# Substitutions in a minibinder against a Planococcaceae methyltransferase

Our target was methylated-DNA--protein-cysteine methyltransferase from Planococcaceae.

Target sequence: MIKALESPIGKLYLQIDDGKLTAIYFDEPLMHLGTVAIQQDESVYENVKKQLNEYFQGERIQFDLPLSARGTLFQQSVWRQLPGISYGETISYQELANRIGNTKACRAVGQANRKNPLPIVVPCHRVIGKDKSLKGYAGSLTPIKQYLLELEQKHINSKPF

Starting binder: QITDDEMDQYLDYFERIAKARGGPFMFGEALKALTPAERARVDELLDRFNAAPPPPDEDDAAQ

Modelled complex:
Amino acid sequence: MIKALESPIGKLYLQIDDGKLTAIYFDEPLMHLGTVAIQQDESVYENVKKQLNEYFQGERIQFDLPLSARGTLFQQSVWRQLPGISYGETISYQELANRIGNTKACRAVGQANRKNPLPIVVPCHRVIGKDKSLKGYAGSLTPIKQYLLELEQKHINSKPF
Amino acid sequence: QITDDEMDQYLDYFERIAKARGGPFMFGEALKALTPAERARVDELLDRFNAAPPPPDEDDAAQ
């Protein structure tokens, strides 16, 4: 089942399979929207919609959703570390490599981070390039990534966490 | 020269071996379930991958 959701960063396309969120797309996928949903998928969609709306309003710092991210074992190892990055904080790709236990894996984790099928909910946007950060140019970040980081900074600064 | 997709497949291969030997589902700890020769192979593949110039930008428009 794929359902669209309006958001401050544009239309999001939510894929829900067997009662789990399996993908978030920023562009309409080649699949047709409006596939017949079973009851479980529809209730999962309503919960995803609620939590994403709360996140964009600055009211949610953690997601509690049934997720299923498909990928290689290495990719899954990387994605499993991402929720450990606190709301409003960032780490480097090198620090992410250190957290998965291999200091040589910086480029490989960056690649896996880029292939995250569940952006926003699994916070790949909280990983940034160290050199790009030191150069101080926002042009090295995609508009979506920049928006998400700025949203989190804005709300963490206005609330004690 | 190791492509991004080839590197993904190499790392997946060795992680699957480690998991089959009872290794934990965390990459660096899983490598401890490999033989010294297998660990050396992983290190060599990572060194070759790192020696190639990275893509111009690690940021992804899809994220």

Nothing here was measured; every structure and outcome was a computed prediction.

## Trial 1: F25V

The predicted consequence of F25V was greatly weakened binding. Phe25, in a binder loop, had rested against target Leu73, Gln76 and Arg80, its backbone hydrogen-bonded to Arg80. With valine, the binder could not be placed reliably. Perhaps a side chain branching so near the backbone suited this loop poorly.

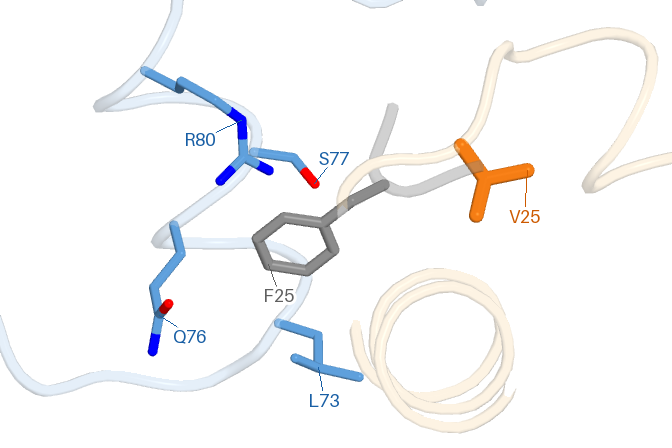
F25V overlaid on the earlier pose, with the old side chain gray, the new one orange, and target Leu73, Gln76, Ser77 and Arg80 blue. Each close-up shows one of several predicted models, with close polar atoms joined by dashes; the text goes by what most predictions agree on, which may be fewer bonds.

## Trial 2: L31D

For L31D, the prediction was looser binding than the starting design. Leu31, in the binder's second helix, had only grazed target Asn102, and aspartate made no lasting contact. Hydrogen bonds to target Ser77 and Arg80 disappeared elsewhere, suggesting that leucine supported the binder's shape.

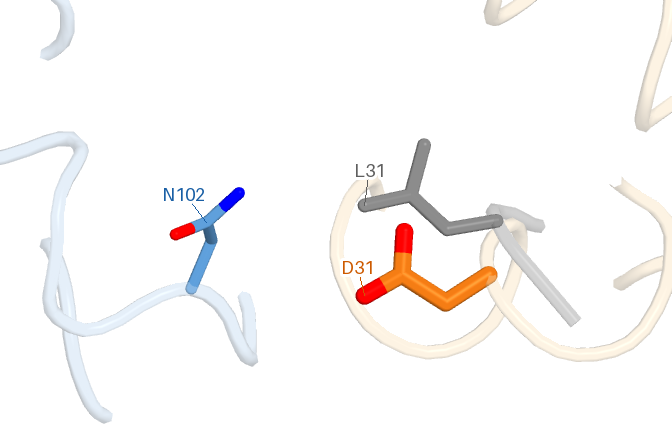
L31D beside target Asn102.

## Trial 3: F27Y

The F27Y variant was predicted to engage the target less strongly than the starting design did. Binder Phe27, in the second helix, had nestled against target Phe74, Ile100 and Asn102. Tyrosine left the pose uncertain, possibly because its hydroxyl found no room there.

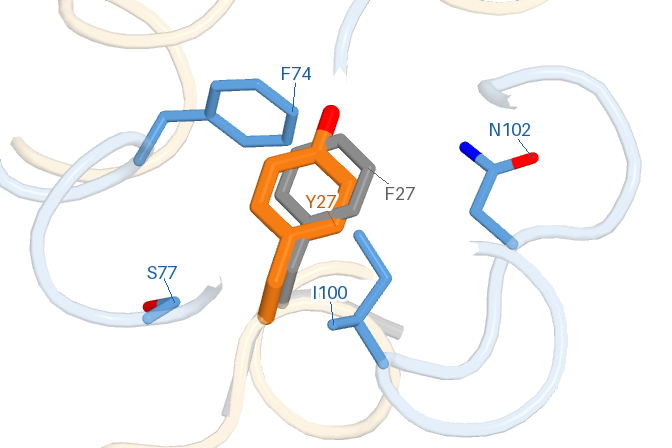
F27Y among target Phe74, Ser77, Ile100 and Asn102.

## Trial 4: A52Q

Carrying A52Q, the binder was expected to bind more strongly, and it became the best design so far. Both residues at this loop position hydrogen-bonded to target Arg107 through the backbone. Binder Asp60 gained contact with target Tyr93, while salt bridges to target Arg107 and Lys145 vanished, along with binder Phe25's contact with target Leu73. None of this clearly explained the gain.

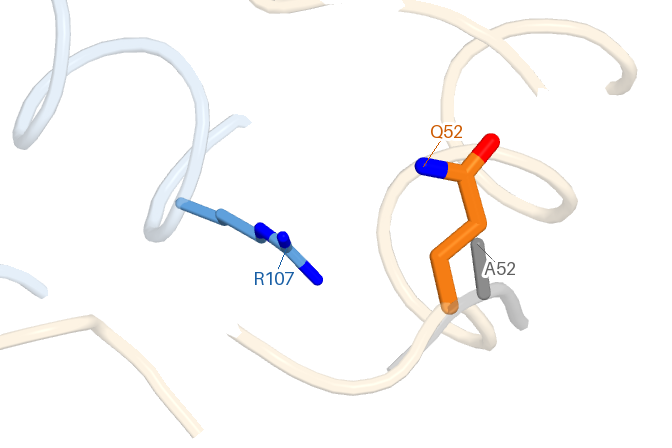
A52Q beside target Arg107.

## Trial 5: D4P

If D4P was added, the prediction said, the binder would hold more strongly, so this substitution was also carried forward. Proline lay against target Gln111, as aspartate had, and binder Asn50 gained a backbone hydrogen bond to target Arg107. Proline often suits the beginning of a helix, and may have steadied the binder's first one.

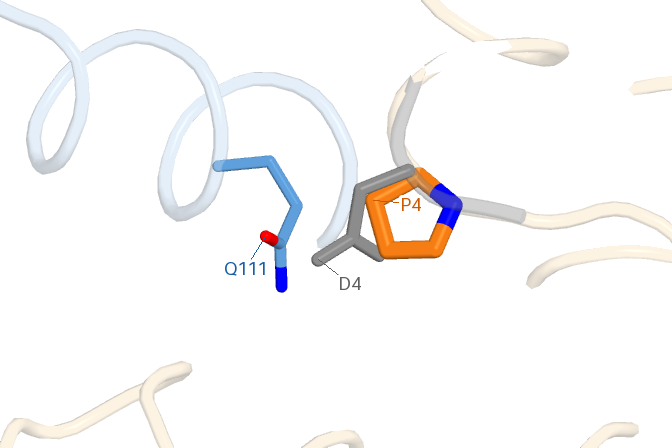
D4P beside target Gln111.

## Trial 6: F49D

The computed consequence of F49D was much weaker binding than the best design so far. Phe49, in the binder's third helix, had leaned on target Arg107. Aspartate kept that contact, adding a salt bridge and a backbone hydrogen bond, but binder Asn50, Gln52 and Glu58 lost their bonds to the same arginine. An opposite charge apparently could not replace the ring.

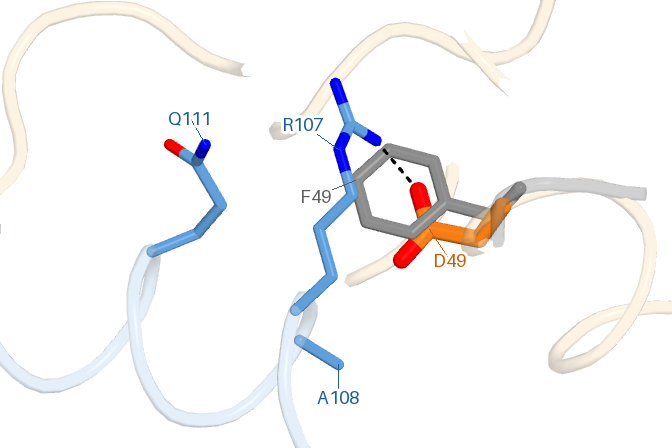
F49D near target Arg107, Ala108 and Gln111.

## Trial 7: L11M

For L11M, modelled binding was on par with the best design so far, and leucine stayed. Both side chains reached from the binder's first helix to target Phe74, as one might expect of similarly sized hydrophobic residues. A new contact between binder Asp60 and target Ser140 brought no evident benefit.

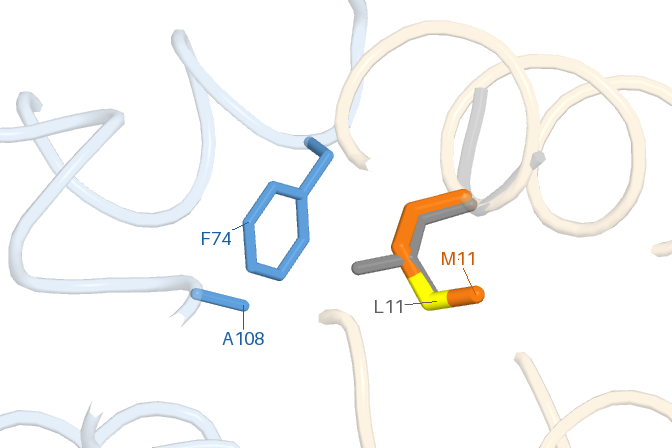
L11M near target Phe74 and Ala108.

## Trial 8: L11R

The L11R variant was predicted to engage the target far less strongly than the best design so far. Where leucine had met target Phe74, arginine gave no dependable pose. Burying a charge against that ring was probably costly.

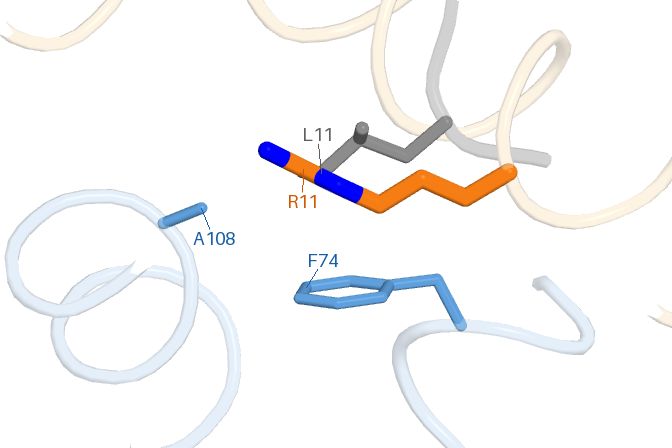
L11R near target Phe74 and Ala108.

## Trial 9: E15P

Carrying E15P, the binder was expected to be much weaker than the best design so far. Binder Glu15 had touched target Leu73 and hydrogen-bonded to target Ser77 and the Phe74 backbone. With proline, no convincing complex emerged. This far into the first helix, it likely broke the helical hydrogen bonding.

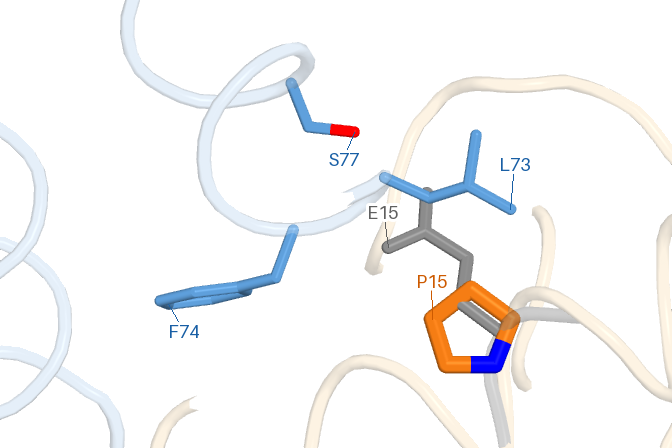
E15P near target Leu73, Phe74 and Ser77.

## Trial 10: F49H

If given F49H, the binder would, by prediction, hold far less strongly than the best design so far. Histidine still lay against target Arg107 and added a backbone hydrogen bond to it, so the contacts did not explain the drop. Its smaller, more polar ring may have fitted less well.

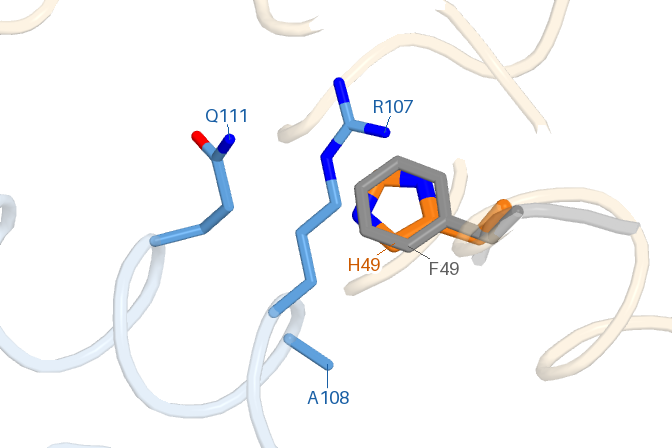
F49H near target Arg107, Ala108 and Gln111.

## Trial 11: L31P

The predicted consequence of L31P was sharply weakened binding relative to the best design so far. Leucine's glancing contact with target Asn102 disappeared. Despite some new contacts elsewhere, binder Asp8 and Glu15 lost hydrogen bonds to target Phe74, Gln75 and Ser77. Proline may have distorted the second helix and shifted the first.

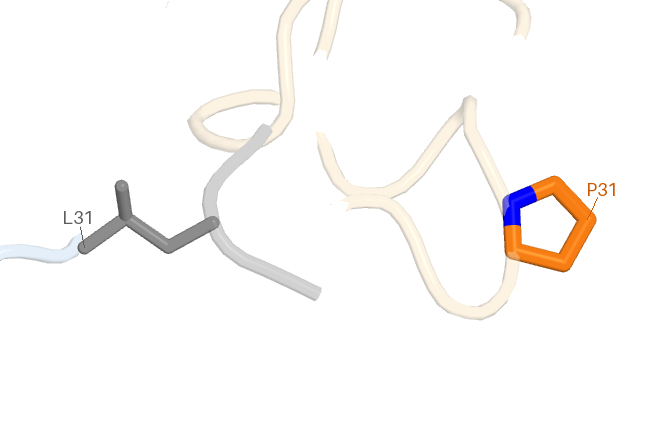
L31P, with the earlier binder overlaid on the new pose and no target residue near enough to draw.

## Trial 12: F27L

For F27L, the prediction was far looser binding than the best design so far. Leucine still reached target Phe74, Ile100 and Asn102, while binder Glu15 traded its hydrogen bond to target Ser77 for contact with Phe74. Presumably leucine filled the site less well than a flat ring.

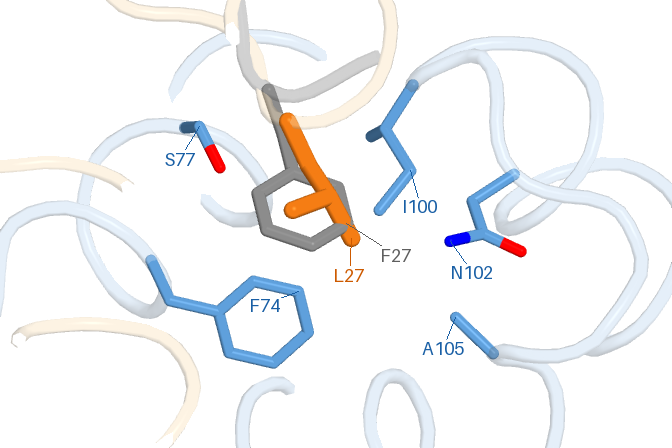
F27L among target Phe74, Ser77, Ile100, Asn102 and Ala105.

## Trial 13: F49I

The F49I variant engaged the target, as modelled, much less strongly than the best design so far. Isoleucine made a backbone hydrogen bond to target Arg107 but no longer nestled against it. Although binder Met7 gained contacts with target Ala108 and Gln111, hydrophobicity alone seemed insufficient at position 49.

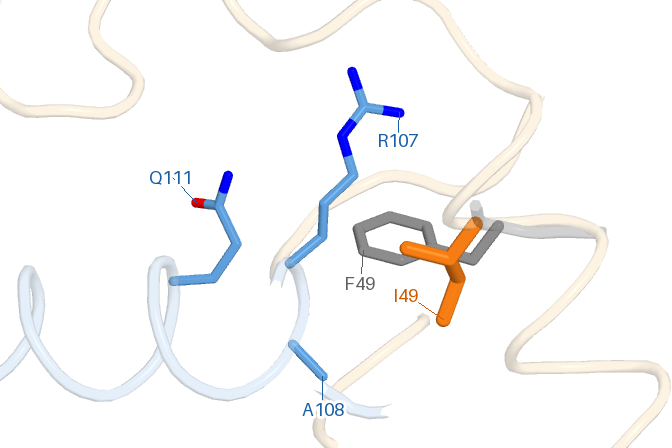
F49I near target Arg107, Ala108 and Gln111.

## Trial 14: F49K

Carrying F49K, the binder was expected to be far weaker than the best design so far. Its placement became uncertain. Lysine removed the ring that had met target Arg107, and its positive charge may also have repelled that arginine.

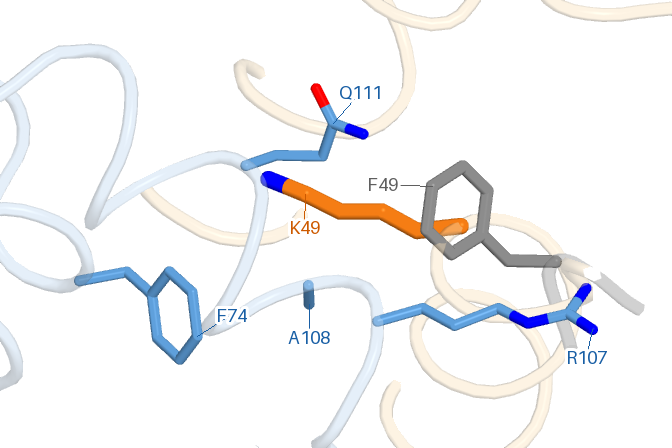
F49K overlaid on the earlier pose, near target Phe74, Arg107, Ala108 and Gln111.

## Trial 15: E15F

If given E15F, the prediction said, the binder would bind more strongly, and this variant became the best design so far. Phenylalanine gave up glutamate's hydrogen bonds and lay across target Leu73, Phe74 and Ser77. Binder Phe25 also reached target Ser77, and binder Phe49 reached target Gln111. Covering a largely hydrophobic patch apparently outweighed the lost bonds.

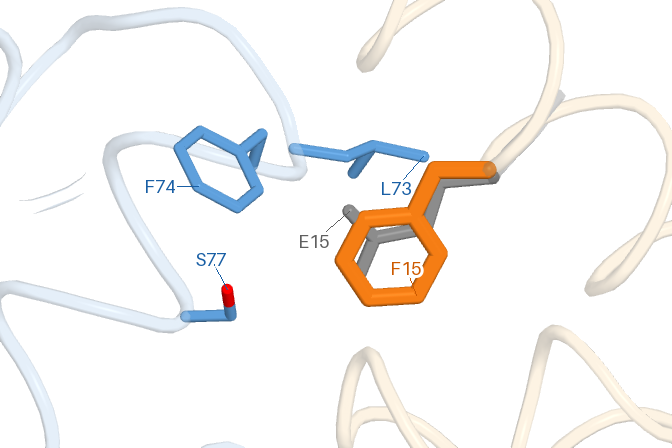
E15F near target Leu73, Phe74 and Ser77.

## Trial 16: D59E

The computed consequence of D59E was preserved binding, leaving the best design so far unchanged. Neither acid, in the binder's tail, held a lasting contact with the target, so the extra length probably mattered little.

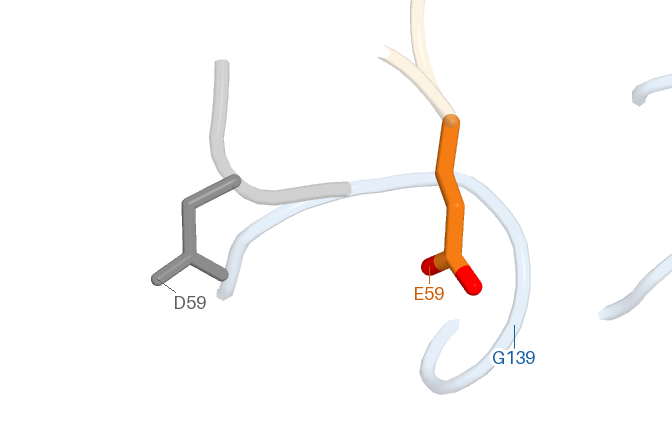
D59E near target Gly139, with the earlier binder overlaid on the new pose.

## Trial 17: A62E

For A62E, predicted binding was about level with the best design so far, and alanine stayed. In the binder's tail, alanine had brushed target Thr142. Glutamate also skimmed target Tyr93 and Arg114, seemingly too lightly to help.

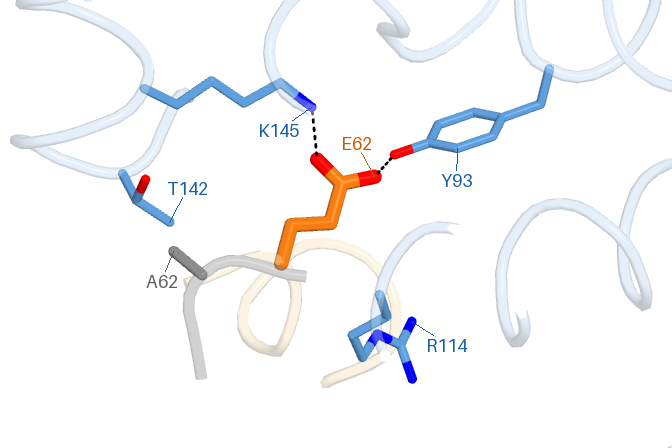
A62E near target Tyr93, Arg114, Thr142 and Lys145, with the earlier binder overlaid on the new pose.

## Trial 18: F25N

The F25N variant was predicted to engage the target about as strongly as the best design so far, and was not kept. The ring's packing against target Leu73, Gln76, Ser77 and Arg80 gave way to a backbone hydrogen bond to Arg80, and binder Phe27 gained one to target Ser77. Why had valine fared so differently? Asparagine may have suited the loop better, or binder Phe15, absent in that trial, may have compensated.

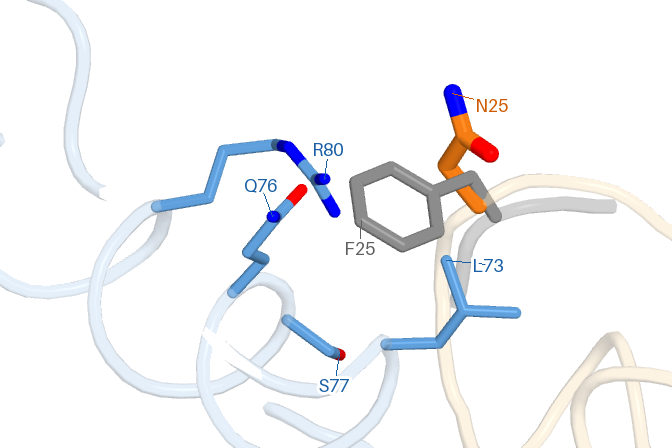
F25N near target Leu73, Gln76, Ser77 and Arg80.

## The final design: D4P+E15F+A52Q

The top-ranked variant carried D4P+E15F+A52Q and was predicted to bind far better than the start.

Final sequence: QITPDEMDQYLDYFFRIAKARGGPFMFGEALKALTPAERARVDELLDRFNAQPPPPDEDDAAQ

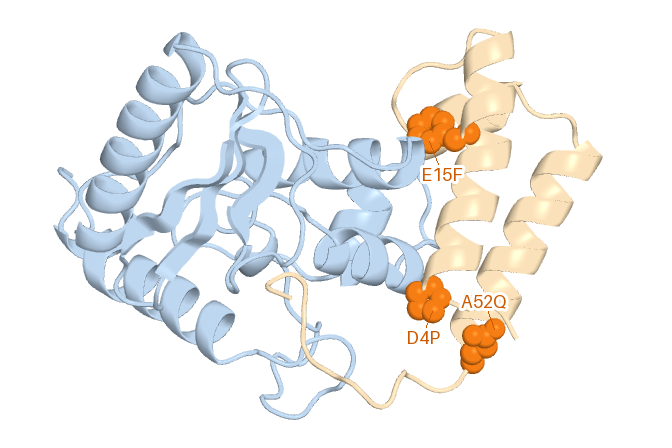
The final complex, with the target pale blue, the binder pale orange and the D4P+E15F+A52Q side chains as orange spheres.

So what did this target want? The predictions favored hydrophobic cover for target Leu73, Phe74 and Ile100, supplied by binder Phe15, Phe27 and leucine or methionine at 11. Against target Arg107, they strongly favored phenylalanine at binder position 49 over every replacement tried. They also favored binder Pro4, Gln52 and Leu31, the last perhaps as structural support.

Around that core, binder Asp5 and Asp47 formed salt bridges with target Lys115 and Lys104, respectively, and binder Gly28 shared a backbone hydrogen bond with target Ile100, though no trial changed those positions.

In the binder, the predictions argued against proline at 15 or 31, arginine at 11, aspartate at 31, and even modest changes to Phe27. Position 25 accepted asparagine with Phe15 present but fared badly as valine in the starting design, and the substitutions at 59 and 62 made little difference.